Minibinder variants against an integron protein from Rhodobacterales

Target sequence: MKNLLISATVATLCCSALAAQTSVEQSKSIPIMLLPDTDHGTCSIGLQVNQGGAELRSGPGTQFPVIAILEAGHVVSGCNEQDGWDGVIDGQDETCSIGISVATPRPYIGPCDSGWIDQNSLTSIYG

Starting binder sequence: VYFEYFRFRYYGGYLSDEEMYRYLQERVRQGQADEEEVIYFLRYLRREARRRPGYRARMLRREFRKLSEIPYVRRLIDLV

Co-folded model of the target and the binder:
């Protein structure tokens, strides 16, 4: 009688853990894309946050959650654009695994913070 | 020849492309640029946007549009 009760309890706990993983895959995050550039490496456009600061979001739109606030004058690396938003990396060069050319578009999976900023909150300071 | 001549008037032509860009961008945005500087910089943005692919070209066109909204720059557009 003890063995049947133990088996039923263990099976119930395993199902709960699997359900938690699937919720993380929801469309709360859109990856930053690294793009080919014949003259420069990836993410080689400098973007400066305008007066008033900027919200860094997990995707290209106000429907996506804010993941950080960047202050006016902060500089980020511009990688791609979508829907009036710039996909950016908070950092530069090999420290962020950017600056090296890619042959085809691919998602950013490097060590630096990344996200999306409204284009109206940014000024290019040179590409 | 035009772009080379203009660069020479600044530090004997020794400024990098990045330094020239930042210098002229700041002067135009602050209303401190003369007509020749405004025309040069807008022509530079247009030329580079036609020459470069993708996201970089779109960024250059975006800057051109933003600068063109400044009243004193807008009056010079027909010369660009």
């Amino acid at each position: 009688m003890k063995n049947l009760l133990i088996s039923a309890t263990v099976a119930t706990l395993c199902c709960s853990a699997l359900a938690a993983q699937t919720s993380v895959e929801q469309s709360k995050s859109i990856p930053i894309m690294l793009l080919p550039d014949t003259d420069h490496g990836t993410c080689s456009i400098g973007l400066q946050v305008n007066q008033g600061g900027a919200e860094l979001r997990s995707g290209p739109g106000t429907q996506f959650p804010v993941i950080a606030i960047l202050e006016a004058g902060h500089v980020v690396s511009g990688c791609n654009e979508q829907d009036g938003w710039d996909g950016v990396i908070d950092g530069q060069d090999e420290t962020c695994s950017i600056g090296i050319s890619v042959a085809t578009p691919r998602p950013y999976i490097g060590p630096c913070d990344s996200g999306w900023i409204d284009q109206n909150s940014l000024t290019s300071i040179y590409g | 020849v035009y772009f080379e001549y203009f660069r020479f008037r600044y530090y004997g032509g020794y400024l990098s492309d990045e330094e020239m860009y930042r210098y002229l961008q700041e002067r135009v945005r602050q209303g401190q640029a003369d007509e020749e500087e405004v025309i040069y910089f807008l022509r530079y943005l247009r030329r580079e946007a036609r020459r470069r692919p993708g996201y970089r070209a779109r960024m250059l066109r975006r800057e051109f549009r933003k600068l063109s909204e400044i009243p004193y720059v807008r009056r010079l557009i027909d010369l660009v």

All structures and binding effects described here were predicted by computation, not measured in a laboratory.

The first variant changed the binder's Q to R at position 25 and Y to R at position 55, in helices 2 and 4. The starting design, which served as the template, had no reliable placement on the target, so neither residue had known partners. Given these mutations, the variant was expected to fall short of the template in binding. It could not be placed either, leaving no contacts to explain the drop.

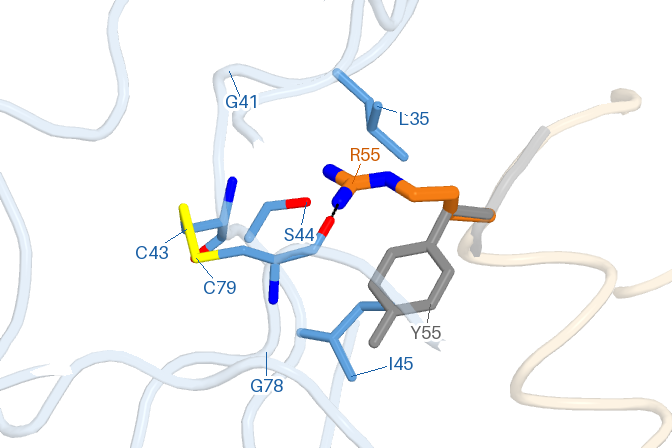
Y to R at position 55 near target I45, G78 and C79, with the old binder laid onto the new pose (old side chain gray, new one orange, target residues blue). Only one of the repeated predictions is pictured each time, with dashes for its possible hydrogen bonds; a bond that most other predictions lack is treated as absent in the text.

The next mutations were R to P at position 29, Y to K at position 44 and E to A at position 63, in helices 2, 3 and 4, again without known partners. In the model, they appeared to leave the binder worse at binding. Its placement remained uncertain, though proline may have disturbed helix 2.

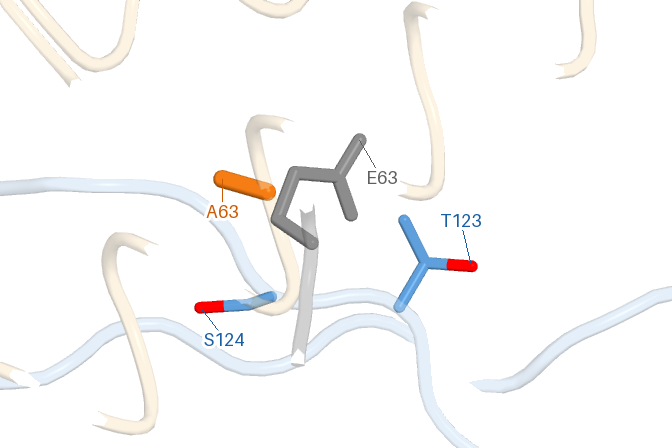
E to A at position 63, with target T123 and S124.

R to L at position 29 was then paired with R to Q at position 56, removing two charges with no assigned contacts. Following this, the target was predicted to be bound more weakly than by the template. No dependable interface emerged to show why.

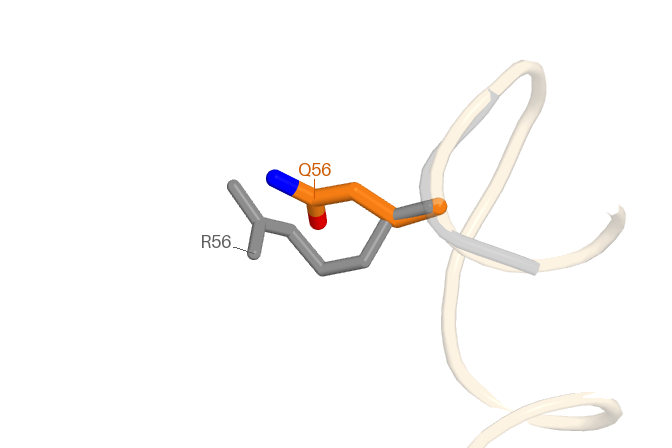
R to Q at position 56, with the old binder laid onto the new pose and no target residue close enough to draw.

Another variant of the unplaced starting design carried E to R at position 18, in helix 2, and R to Y at position 52, in a loop. Its predicted affinity stood above the template's, and it became the new template. The binder now had a defined position: R18 lay against target Y126, while Y52 rested on target D39 and H40 and hydrogen-bonded to H40. Either or both may have anchored it.

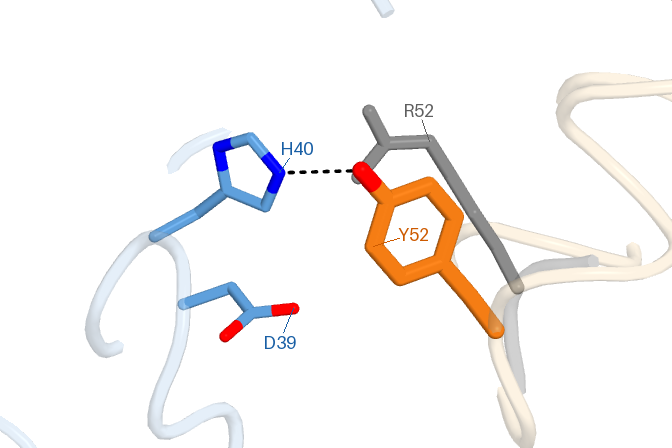
R to Y at position 52, with target D39 and H40.

Next came Y to I at position 21, Y to N at position 55 and L to N at position 60. Binder Y21 had leaned on target I125 and Y126, and L60 had grazed G127. Y55 had nestled against target I45 and G78 through E81, hydrogen-bonding to D86. With these mutations, the binder was judged likely to bind far worse. It lost its defined position, plausibly because the small asparagine could not cover the broad patch under Y55, although the other changes may have contributed.

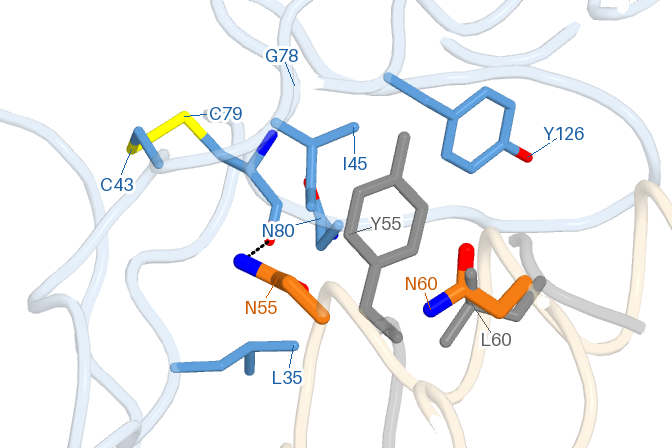
Y to N at position 55 and L to N at position 60, with target residues including I45, C79 and Y126.

R to M at position 18 and Y to H at position 55 altered the residues facing target Y126 and the patch around I45. Introducing them greatly decreased predicted affinity. No contacts could be trusted afterward. Histidine kept a ring but may have been too short to reach target D86 while covering the patch.

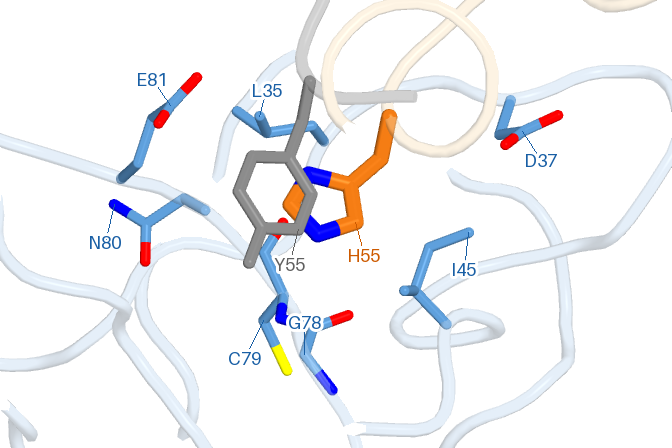
Y to H at position 55, with target I45 and G78 through E81.

The following variant had R to L at position 18, Y to W at position 52 and L to A at position 60, whose old residues touched target Y126, D39 with H40, and G127, respectively. Given these mutations, it was expected to bind less well than the template. Its placement was unresolved. Tryptophan's bulk and missing hydroxyl may have suited the polar target loop poorly.

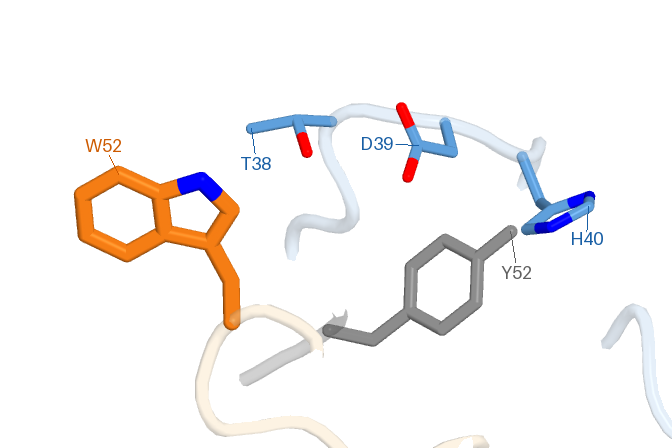
Y to W at position 52, with target T38, D39 and H40.

Y to D at position 21, R to P at position 22 and Y to F at position 52 followed. Binder Y21 and R22 had both contacted target I125, and Y52 had bonded to H40. In the model, the mutations appeared to leave the binder much worse at binding. It no longer settled on the target. Lost aromatic contact, a proline within helix 2 and the missing hydroxyl were all possible causes.

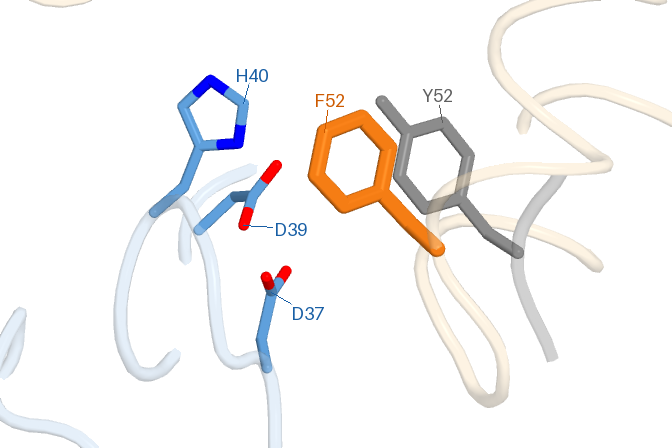
Y to F at position 52, with target D37, D39 and H40.

Y to H at position 55 was tried again, now with R to D at position 62. Beside the Y55 patch, binder R62 had formed salt bridges with target E81 and D86 and a hydrogen bond with Q119. Following these mutations, the target was predicted to be bound far more weakly. The interface became uncertain, as in every replacement of Y55, and aspartate probably added repulsion from the target's acids.

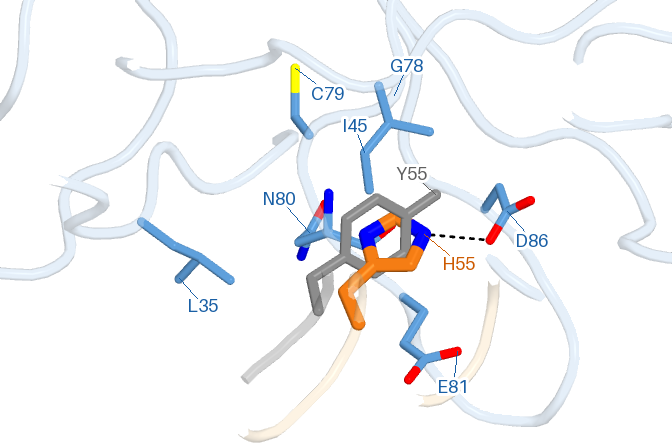
Y to H at position 55, with target residues including I45, E81 and D86.

The next variant combined Y to H at position 21, Q to T at position 25 and L to Y at position 60. Binder Y21 had rested on target I125 and Y126, Q25 had bonded to the S124 backbone, and L60 had only brushed G127. Predicted affinity stood far above the template's, and all three mutations were carried forward.

H21 kept contact with target Y126 and hydrogen-bonded to the G127 backbone. T25 lay against target I125 and bonded to its backbone, and Y60 settled on G127. Binder R18 and R51 gained salt bridges to target D93 and D39, and R22 reached Y126, while R62 lost its bonds to E81 and Q119. A closer fit around the end of the target chain may explain the gain, though no mutation was tested alone.

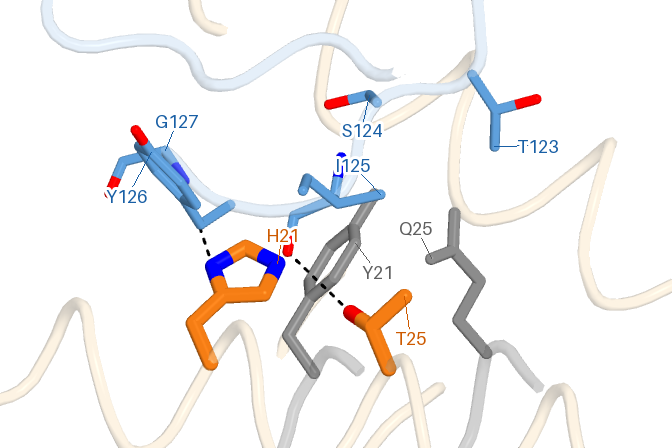
Y to H at position 21 and Q to T at position 25, with target T123 through G127.

A reversal, H to Y at position 21, came with D to T at position 34 and L to R at position 79. Only H21 had steady target partners, Y126 and the G127 backbone. With these mutations, the binder was judged likely to bind far worse. Y21 touched target S124 through Y126 and bonded to S124 instead of G127. Binder R22 lost Y126, although R62 regained its earlier bonds. This suggested that histidine fitted better, but the other mutations, still without steady contacts, could have affected the fold.

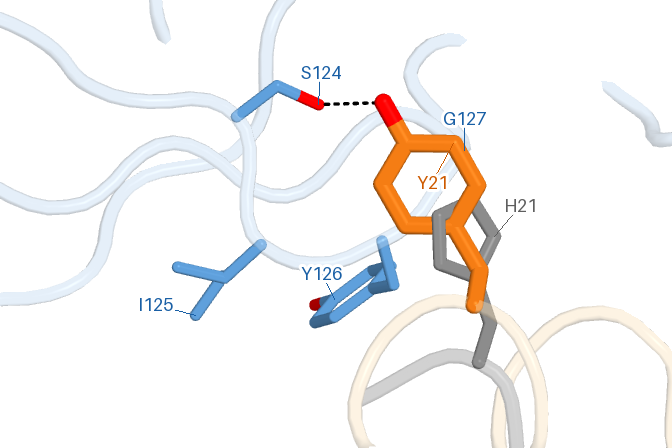
H to Y at position 21, with target S124 through G127.

R to N at position 18, R to F at position 22 and Y to H at position 52 came next. Binder R18 had paired with target D93, R22 had lain on I125 and Y126, and Y52 had bonded to D39 and H40. Introducing the mutations sharply decreased predicted affinity. N18 lost the salt bridge and bonded to the target G127 backbone, while H21 lost that bond. F22 held only target I125, and H52 merely touched D39. The lost polar contacts probably outweighed the new backbone bonds.

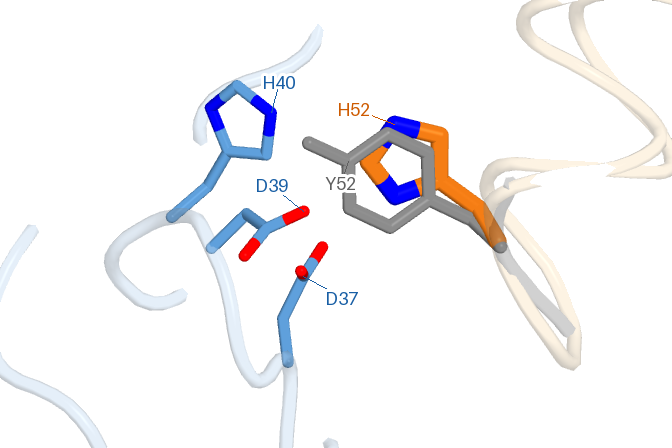
Y to H at position 52, with target D37, D39 and H40.

Another variant carried R to M at positions 56 and 62. Binder R56 had formed a salt bridge with target D37, touched H40 and bonded to S44, while R62 had paired with D86 and touched Q119. Given these mutations, it was expected to fall far short of the template in binding. It could not be placed reliably, perhaps because methionine offered these acidic sites neither charge nor a hydrogen-bond donor.

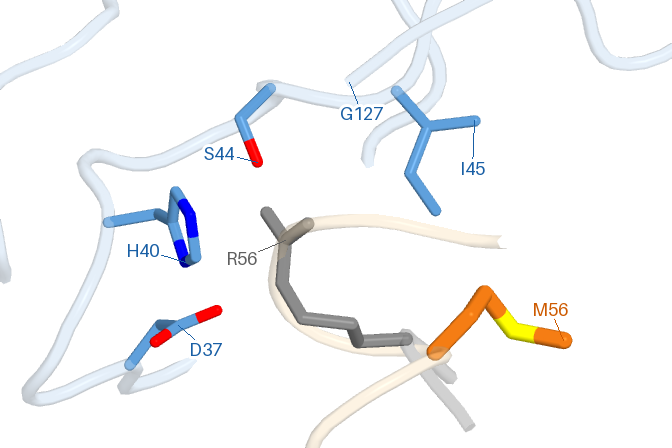
R to M at position 56, with target residues including D37, H40 and S44.

R to Y at position 29 was combined with R to E at position 47 and L to Y at position 76. Binder R29 had hydrogen-bonded to target Q48, and the other two lacked lasting contacts. In the model, the mutations appeared to leave the binder better at binding, and this became the template. Y29 lay against target T123, possibly extending helix 2's hold along that strand. E47 and Y76 stayed off the interface, so contacts could not show whether they helped.

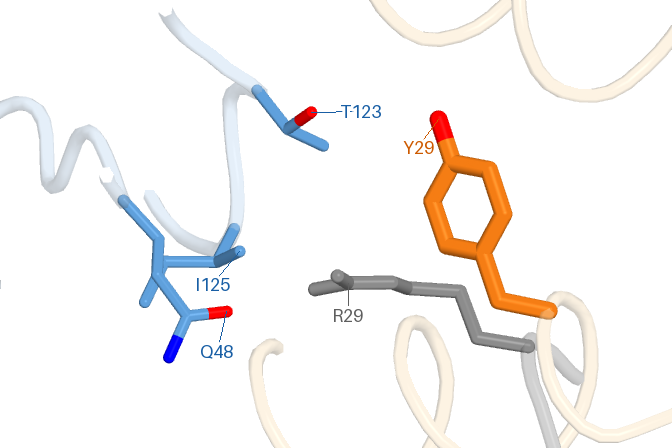
R to Y at position 29, with target Q48, T123 and I125.

Then came R to E at position 22, R to Y at position 56 and K to R at position 66. Binder R22 had touched target I125 and Y126, R56 had engaged D37, H40 and S44, and K66 had no steady partner. Following these mutations, the target was predicted to be bound about as well as by the template, which was kept.

E22 touched target Y126 and made a backbone bond with I125. Y56 lay on target D37, T38 and I45 and bonded to the C43 backbone, and R66 bonded to the Q119 and L122 backbones. Binder Y55 traded its bond to target D86 for backbone bonds to G78 and C79, and Y52 lost its bond to D39. Gains and losses apparently balanced.

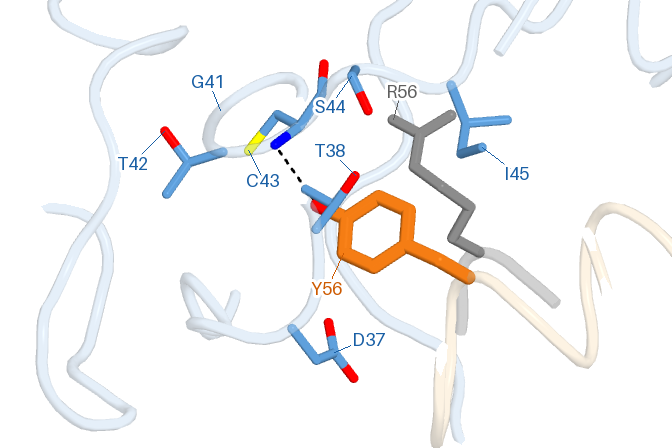
R to Y at position 56, with target residues including D37, T38, C43 and I45.

R to Q at position 58 and R to H at position 62 replaced residues that had formed salt bridges with target E81 and D86, respectively. Predicted affinity stood below the template's. Q58 still hydrogen-bonded to target E81, but H62 made no lasting contact, and binder M59 lost target L47. The shorter, largely uncharged side chains probably held this acidic patch less well.

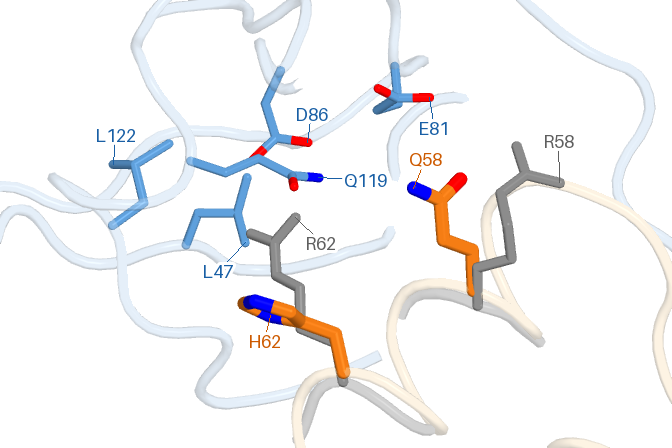
R to Q at position 58 and R to H at position 62, with target residues including E81, D86 and Q119.

The best design was the template that introduced Y29, E47 and Y76 and retained R18, H21, T25, Y52 and Y60. It had a confidently modelled interface and was predicted to bind far better than the start.

Final binder sequence: VYFEYFRFRYYGGYLSDREMHRYLTERVYQGQADEEEVIYFLRYLREEARRYPGYRARMYRREFRKLSEIPYVRRYIDLV

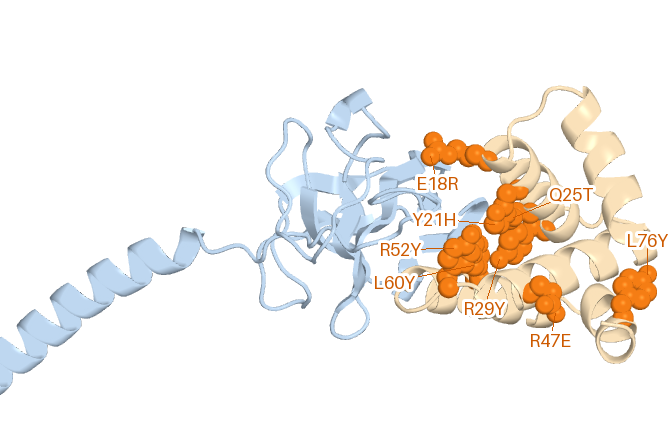
The whole final complex, with the target pale blue, the binder pale orange and side chains that differ from the start as orange spheres.

Overall, the predictions favored a binder that held the target's T123 to G127 stretch with compact hydrogen-bonding residues, H21 and T25, supported by R22 and the rings of Y29 and Y60. They favored tyrosine at binder position 52, against target D39 and H40, and at 55, over I45 and G78 through E81, with hydrophobic M59 on I45 and L47. Arginines at binder positions 18, 51, 56, 58 and 62 matched target D93, D39, D37, E81 and D86, respectively, though tyrosine at 56 was tolerated in one combination. The predictions disfavored replacing Y52 or Y55, even with other rings, removing the charge at 18 or 62, and putting proline in helix 2. Since every variant combined mutations, these single-position preferences remained inferences.